# Design review of an antibody Fv against a DUF1840 protein

The site on this DUF1840 domain-containing protein from Burkholderiaceae posed a problem of mixed chemistry. Arginines and aspartates lay among polar loops and a few aliphatic strand residues, so a binder had to accommodate both charges along with greasy surface.

Target: MFTRVIEKEPIMLITFQSTASPDVVMLRDLAQYLLGLVGKRLGERGVIRRDELPGAIGRLEAAISEDVTAQAALEALHRSPGNQRESNHGLSQRAWPFLDMMREARKSDADIIWGL

Starting Fv: VH: EVQLVESGGGLVQPGGSLRLSCAASGLTLSDYQMRWVRQAPGKGLEWVSLITSDGSTGYADSVKGRFIISRHNSKNILYLQMNSLRAEDTAVYFCARALGSGALGVWGQGTAVTVSA VL: DIQLTQSPSFLSASVGDRVTITCRASQGIRGFLAWYQQKPGRAPKLLIYAAAILQSGVPSRFSGSGSGTVFTLTISSLQPEDFATYYCQQNLKKTSTFGQGTKLEIK

Backbone model:
Amino acid sequence: MFTRVIEKEPIMLITFQSTASPDVVMLRDLAQYLLGLVGKRLGERGVIRRDELPGAIGRLEAAISEDVTAQAALEALHRSPGNQRESNHGLSQRAWPFLDMMREARKSDADIIWGL
Amino acid sequence: EVQLVESGGGLVQPGGSLRLSCAASGLTLSDYQMRWVRQAPGKGLEWVSLITSDGSTGYADSVKGRFIISRHNSKNILYLQMNSLRAEDTAVYFCARALGSGALGVWGQGTAVTVSA
Amino acid sequence: DIQLTQSPSFLSASVGDRVTITCRASQGIRGFLAWYQQKPGRAPKLLIYAAAILQSGVPSRFSGSGSGTVFTLTISSLQPEDFATYYCQQNLKKTSTFGQGTKLEIK
Repeated sequence: MFTRVIEKEPIMLITFQSTASPDVVMLRDLAQYLLGLVGKRLGERGVIRRDELPGAIGRLEAAISEDVTAQAALEALHRSPGNQRESNHGLSQRAWPFLDMMREARKSDADIIWGL
Repeated sequence: EVQLVESGGGLVQPGGSLRLSCAASGLTLSDYQMRWVRQAPGKGLEWVSLITSDGSTGYADSVKGRFIISRHNSKNILYLQMNSLRAEDTAVYFCARALGSGALGVWGQGTAVTVSA
Repeated sequence: DIQLTQSPSFLSASVGDRVTITCRASQGIRGFLAWYQQKPGRAPKLLIYAAAILQSGVPSRFSGSGSGTVFTLTISSLQPEDFATYYCQQNLKKTSTFGQGTKLEIK
């Protein structure tokens, strides 16, 4: 009889689920960062309840706006070609799938869950 | 403190109609998805109908076309209009408030409907 | 439709026992499963939602686990007030369905 010790999924990936949308999968570090922005801790499992979604969306949108503003201000100070403006990995791009999930969940009055 | 109270159940003949009411206190019905769930005597739970906060509705196949869920927002009352009733509709009917995950966090005490000749 | 099959349908146990009830879905439901307790003549009471999240006010001896198609409800140390019928419910689809129930009785 061969018995393998069952190991947890690589702790590098977190899957967020909502009945309103397909799963959103991201690296654990990004998940922890985005949840922190909206006032949540990653933990082993969790939920963003439907009634928390408006506030969470607002907090993430604000964080994205501050990041874009900082980038734009930096570009305005630099007269060089926009090398810093060509970053493809700003907060907006990294957060978009999660933000879209939250917006769809809000529309459908659904929770977002993770850690299963 | 949230409370749901069903009423309007009773004895009715096959083919008849009945309207159930669910009066809510401690919550605004139009902010939540609401559901009707029934339980036949000695049987398990069966989902019947839902209404979302934006007013979209859904029905179990067994009642589709015969039952109509609705609400009156200013009275804070949920309704289930039951038409063309059959013996298999005999059950205790519960109203319940859904969480965003679809689980039913608040239940009324139920109202009994008996469909018998 | 998504069918939920609970096992066992009937369970006899003593106060202090550890009890496990299984709910199996006919297709994947991700984490969208709830557990309810119902006593005779009463409305169901939500215990667990989203497979593993304990509802407010529910004793910590209740726990849930699972994802996909197989889910469990565990009562770690059975108390006299836990003798009841237990139902699982899938919430992936709007046409939500319940398991057939597990009646838990005193031995």

Every complex here was modelled, and every outcome was computed from those models rather than measured. Numbering is sequential along each chain.

At the start, the heavy chain met the target's Arg50 and Asp111. The light chain covered the target's Gln17 to Thr19, Asp23, Arg45, Val47 and Ile113. Each mutant was made from the best design so far, the baseline, and compared with it.

1. Light-chain I53L was predicted to bind better and became the baseline. In CDR-L2, isoleucine had rested on the target's Val47 alone, whereas leucine lay along Arg45, Gly46 and Val47. Moving the branch point outward probably suited this stretch of strand.

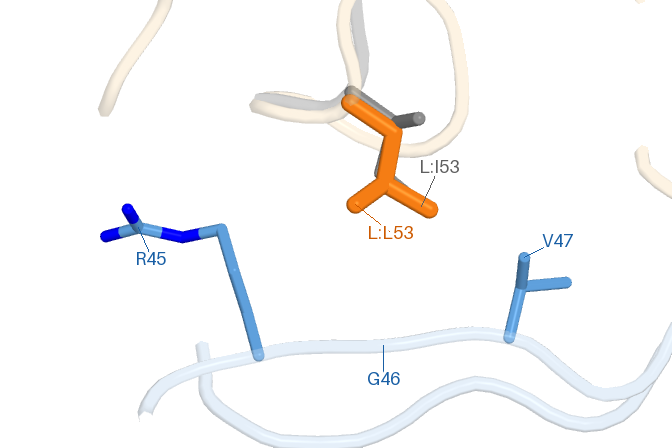
Light-chain I53L beside the target's Arg45, Gly46 and Val47, with the old side chain gray, the new one orange and target residues blue. Dashes in these pictures mark polar contacts in a single prediction; the text follows the consensus of the predictions, so the two can differ.

2. Light-chain R30V+F32L was predicted to bind far worse and was dropped. In CDR-L1, Arg30 had formed a salt bridge with the target's Asp23 and a hydrogen bond to the Ser18 backbone, while Phe32 covered Gln17, Ser18, Thr19 and Ile113. The mutant could not be placed reliably, and either loss might have been responsible.

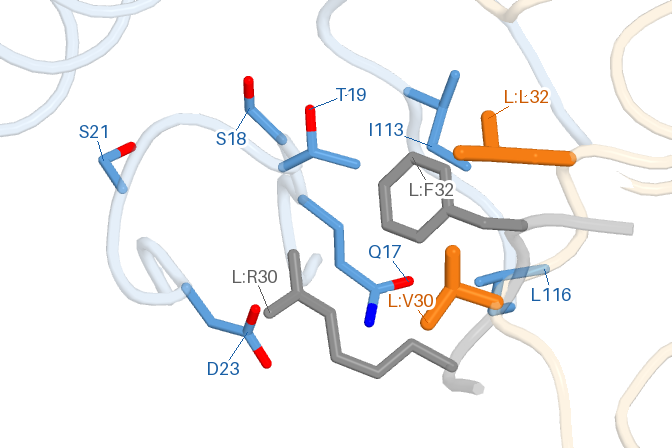
Light-chain R30V+F32L near the target's Gln17, Ser18, Thr19, Asp23 and Ile113.

3. For light-chain A50S+L92F, predicted binding was far worse, and the baseline stood. Ala50 had sat against the target's Ile113, and Leu92 in CDR-L3 had only grazed Thr19. No dependable complex emerged, perhaps because a hydroxyl suited the greasy contact poorly or the ring was too bulky.

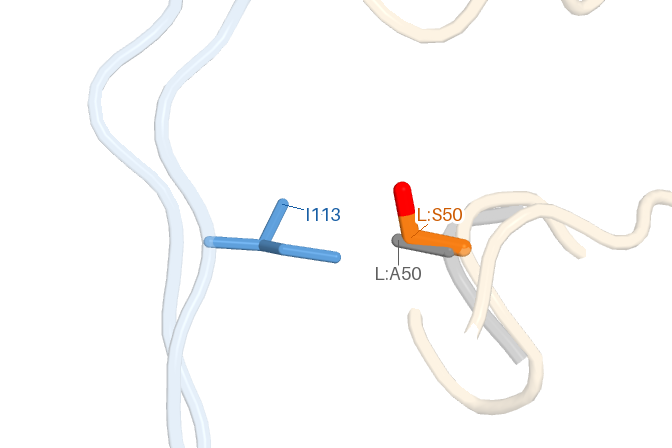
Light-chain A50S beside the target's Ile113.

4. Light-chain G31D+A52G was predicted to bind better, and both swaps were kept. Gly31 had hardly reached the target. Asp31 lay against the target's Gln17, hydrogen-bonded to it through backbone and side chain, and formed a salt bridge with Arg45. Gly52 gave up most of alanine's contact with that arginine. The carboxylate seemed the likelier source of the gain, though it was not tested alone.

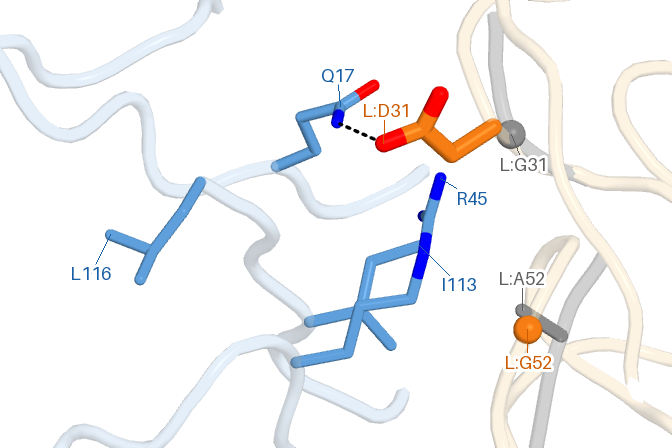
Light-chain G31D+A52G near the target's Gln17, Arg45 and Ile113.

5. Heavy-chain S53K + light-chain L92S gave the next baseline, being predicted to bind better. In CDR-H2, serine's hydrogen bond to the target's Asp109 gave way to lysine resting against that residue, close to the like-charged Arg50. Light-chain Ser92 lost leucine's faint touch on Thr19. These contacts did not clearly explain the gain.

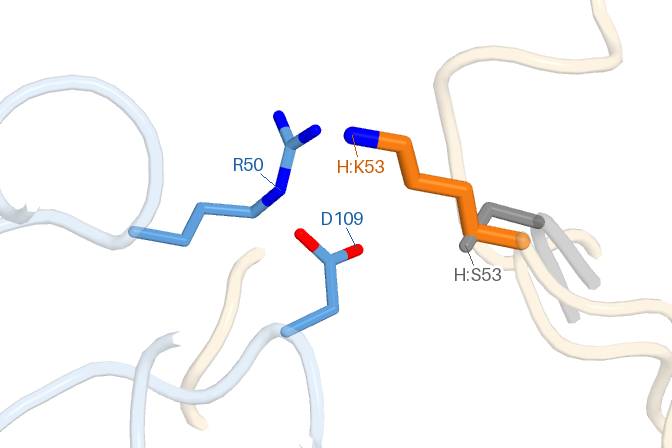
Heavy-chain S53K near the target's Arg50 and Asp109.

6. Heavy-chain S101T + light-chain G52E was predicted to bind far worse and was set aside. Thr101 in CDR-H3 leaned on the target's Asp111 without serine's backbone hydrogen bond. Glu52 gained a salt bridge to the target's Arg45, but a backbone bond from light-chain Gly66 to that arginine disappeared. The new ion pair apparently could not offset the losses.

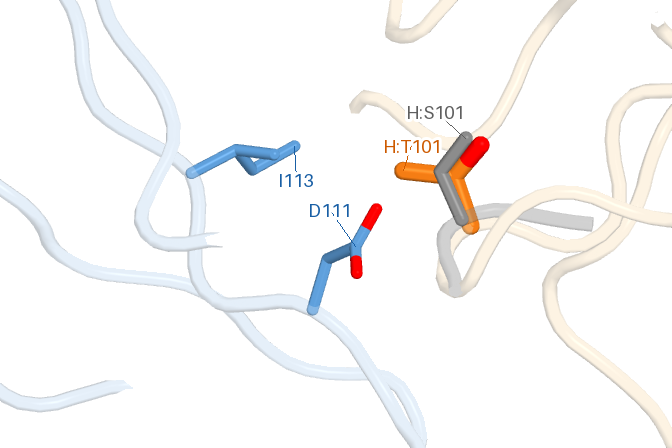
Heavy-chain S101T near the target's Asp111 and Ile113.

7. Light-chain R30K+F32L was discarded, with far worse predicted binding and no reliable placement. Arg30 had bonded to the backbone of the target's Ser18 and Ser21 while pairing with Asp23. Lysine kept the charge but lacked the guanidinium's spread of donors. The repeated loss of the Phe32 ring, however, could have sufficed.

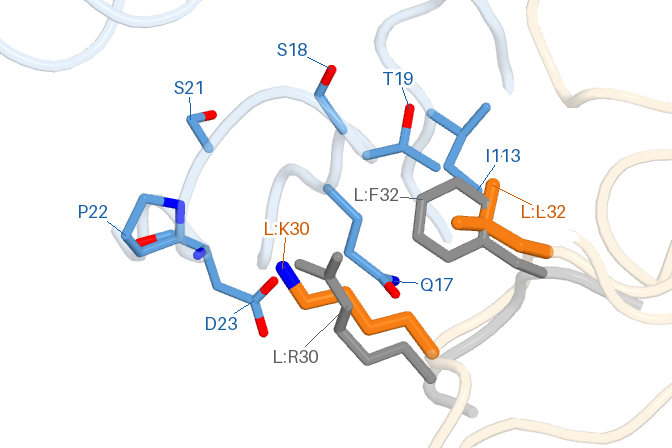
Light-chain R30K+F32L laid onto the earlier design's pose, near the target's Gln17, Ser18, Ser21, Asp23 and Ile113.

8. Light-chain D31S+L53I was predicted to bind worse and was not kept. Ser31 preserved the hydrogen bonds to the target's Gln17 but lost the packing there and the Arg45 salt bridge. The light-chain Gly66 bond also went. Ile53 touched the same residues as leucine, so the contacts pointed toward the missing carboxylate.

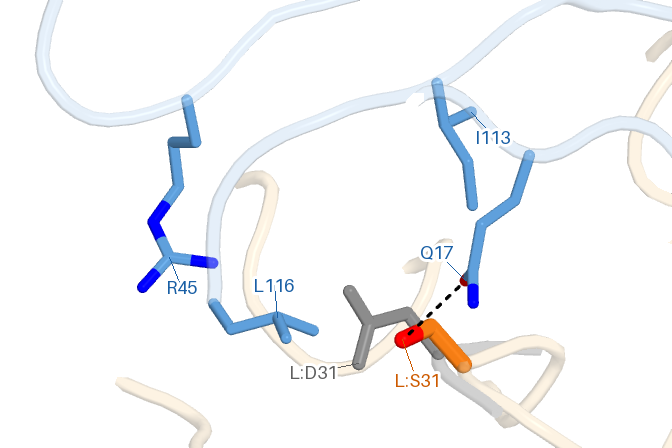
Light-chain D31S near the target's Gln17, Arg45 and Ile113.

9. With heavy-chain Y32T + light-chain Y49K, the prediction was for far worse binding, leaving the baseline unchanged. Tyr32 in CDR-H1 had lain against the target's Arg50, and framework Tyr49 had brushed Val47. The mutant found no convincing orientation. A lysine near the target's arginines may have been unwelcome, but the swaps were not separated.

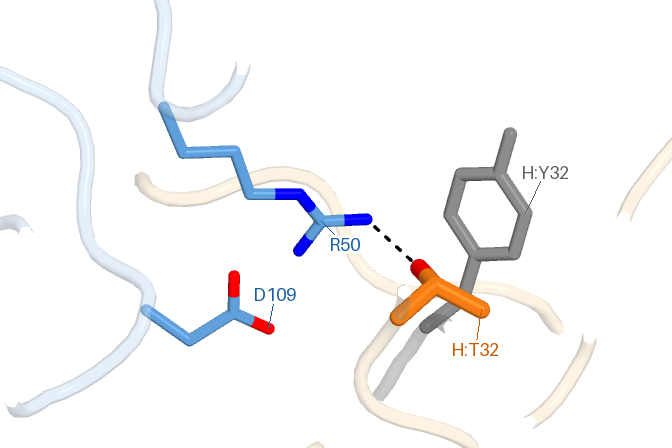
Heavy-chain Y32T near the target's Arg50 and Asp109.

10. Heavy-chain G100V+S101R was predicted to bind far worse and was rejected. Both original residues had hydrogen-bonded through their backbones to the target's Asp111. The mutant had no trustworthy pose, suggesting that larger side chains obstructed this close approach, even with an arginine available to pair with the acid.

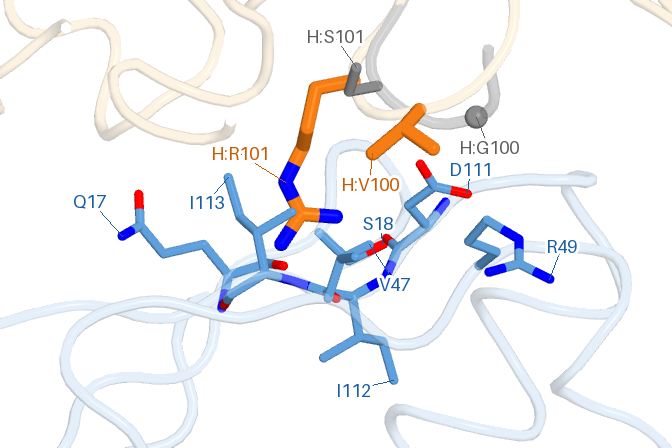
Heavy-chain G100V+S101R laid onto the earlier design's pose, near the target's Arg49, Asp111 and Ile113.

11. Light-chain F32G+Y49N also went no further, as it was predicted to bind far worse. Glycine removed the ring spanning the target's Gln17 to Thr19 and Ile113, while asparagine replaced a tyrosine that had only skimmed Val47. The complex became uncertain, plausibly through the larger loss at Phe32.

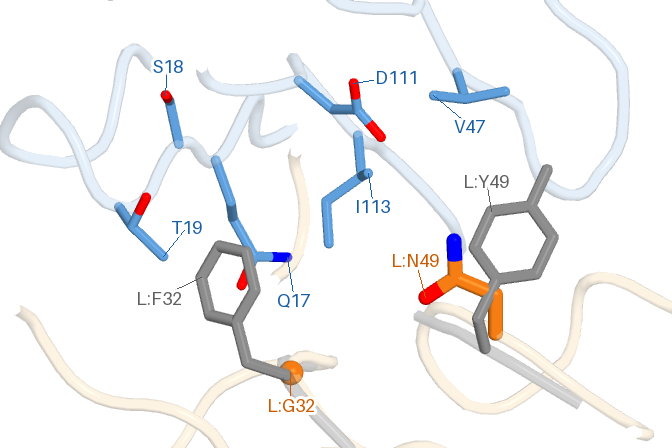
Light-chain F32G+Y49N laid onto the earlier design's pose, near the target's Gln17, Thr19, Val47 and Ile113.

12. Heavy-chain G100E + light-chain D31S was predicted to bind far worse, and neither swap was retained. Glutamate put an acid where glycine had bonded to the target's Asp111, and serine removed the charge that paired with Arg45. No reliable complex formed. Mutant 8 had carried D31S with a milder penalty, which cast suspicion on the glutamate.

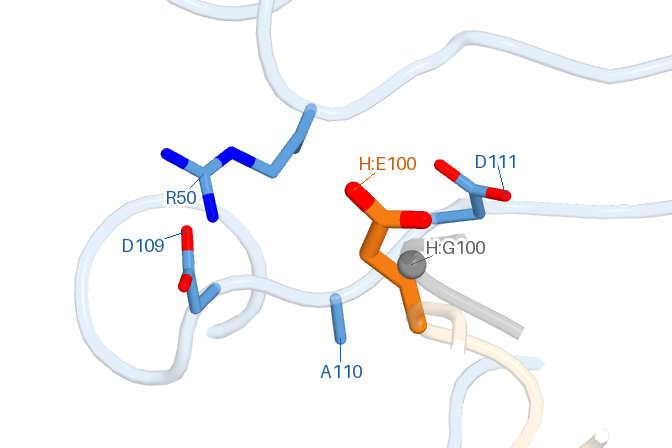
Heavy-chain G100E near the target's Arg50, Asp109, Ala110 and Asp111.

13. Heavy-chain K53S + light-chain L53I, two reversions, left the baseline in place with far worse predicted binding. Serine regained its hydrogen bond to the target's Asp109, and isoleucine kept Gly46 and Val47 but lost Arg45. Light-chain Tyr49 gained a bond to the target's Arg49. Such modest shifts did not account for the size of the drop.

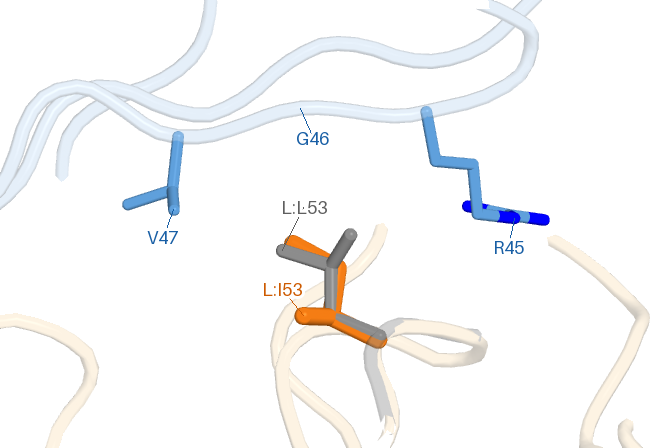
Light-chain L53I beside the target's Arg45, Gly46 and Val47.

14. Heavy-chain D31Y+K53R was predicted to bind far worse and was dropped. Tyr31 kept the backbone bond to the target's Arg50, and Arg53 added a salt bridge to Asp109 while staying near Arg50. Light-chain Tyr49 gained a bond to the target's Arg49, while light-chain Arg30 lost its bond to Ser21. Removing an acid near Arg50 may have left repulsion uncompensated.

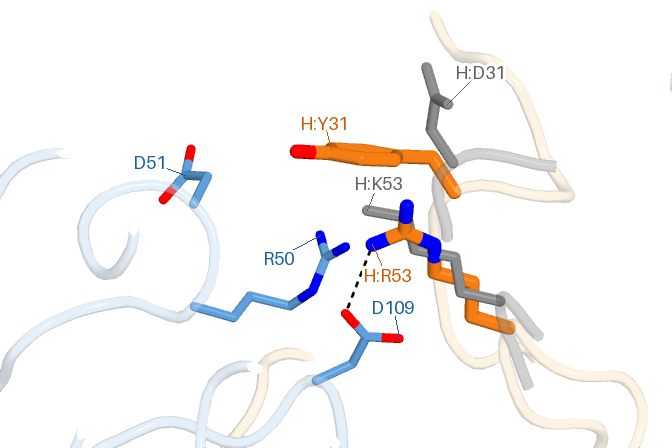
Heavy-chain D31Y+K53R near the target's Arg50, Asp51 and Asp109.

15. Heavy-chain Y32P+L99D was predicted to bind about as well as the baseline, which stayed. Proline gave up tyrosine's contact with the target's Arg50, and Asp99 put like charge near Asp111, which leucine had grazed. Heavy-chain Asp31 traded its backbone bond to Arg50 for a salt bridge, Gln33 bonded to the target's Asp109 backbone, and Lys53 lost its contacts. Gains and losses seemingly cancelled.

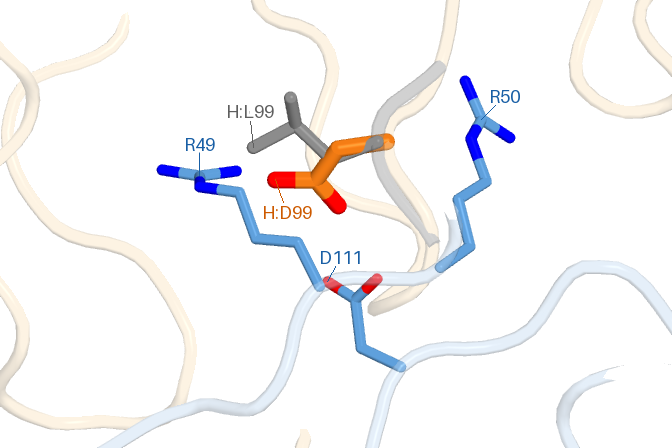
Heavy-chain L99D near the target's Arg49, Arg50 and Asp111.

16. Light-chain F32V alone was predicted to bind far worse and was not adopted. The mutant could not be positioned with confidence. Valine remained hydrophobic but probably lacked the breadth to cover the target's Gln17 to Thr19 and Ile113, consistent with the earlier leucine and glycine mutants.

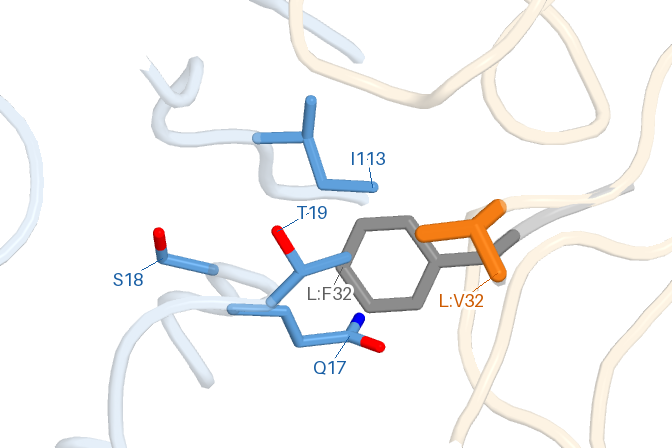
Light-chain F32V laid onto the earlier design's pose, near the target's Gln17, Ser18, Thr19 and Ile113.

17. Heavy-chain G100L + light-chain R30N was predicted to bind far worse and was discarded. Leucine added bulk where glycine had bonded to the target's Asp111, and asparagine lacked arginine's reach and charge for Ser18, Ser21 and Asp23. Either could have explained the absence of a dependable pose.

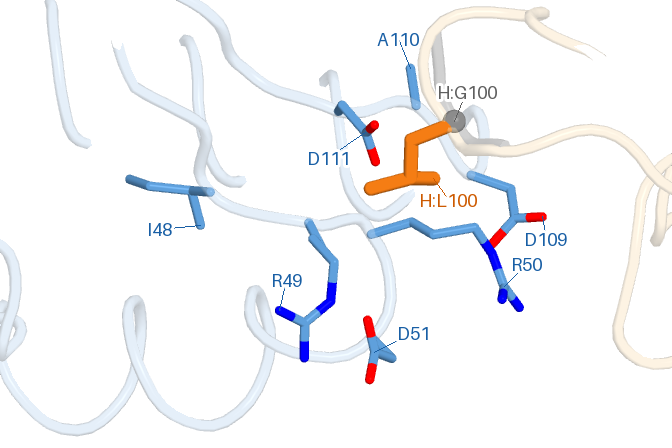
Heavy-chain G100L laid onto the earlier design's pose, near the target's Arg49, Arg50, Asp109 and Asp111.

The best design was mutant 5, carrying heavy-chain S53K and light-chain G31D+A52G+I53L+L92S. It was predicted to bind far better than the starting Fv, with a confidently modelled interface.

Final Fv: VH: EVQLVESGGGLVQPGGSLRLSCAASGLTLSDYQMRWVRQAPGKGLEWVSLITKDGSTGYADSVKGRFIISRHNSKNILYLQMNSLRAEDTAVYFCARALGSGALGVWGQGTAVTVSA VL: DIQLTQSPSFLSASVGDRVTITCRASQGIRDFLAWYQQKPGRAPKLLIYAAGLLQSGVPSRFSGSGSGTVFTLTISSLQPEDFATYYCQQNSKKTSTFGQGTKLEIK

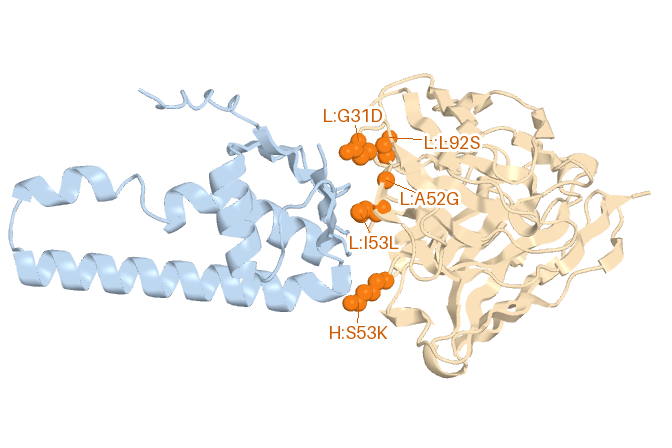
The final complex, with the target pale blue, the binder pale orange and side chains that differ from the start as orange spheres.

For this target, the predictions favored a broad aromatic ring at light-chain 32, over the target's Gln17 to Thr19 and Ile113, and leucine at light-chain 53, along Arg45 to Val47. Single swaps supported both choices. Paired swaps suggested arginine at light-chain 30 for the target's Asp23 and nearby backbone, aspartate at light-chain 31 for Gln17 and Arg45, and small residues at light-chain 50 and 52.

On the heavy chain, the predictions favored Gly100 and Ser101 for backbone bonding to the target's Asp111, with Asp31 and Lys53 near the target's Arg50 and Asp109, again on paired evidence. Heavy-chain Tyr32 appeared replaceable in at least one combination. The predictions argued against shrinking light-chain Phe32, enlarging heavy-chain Gly100, or adding a salt bridge at the expense of existing backbone hydrogen bonds.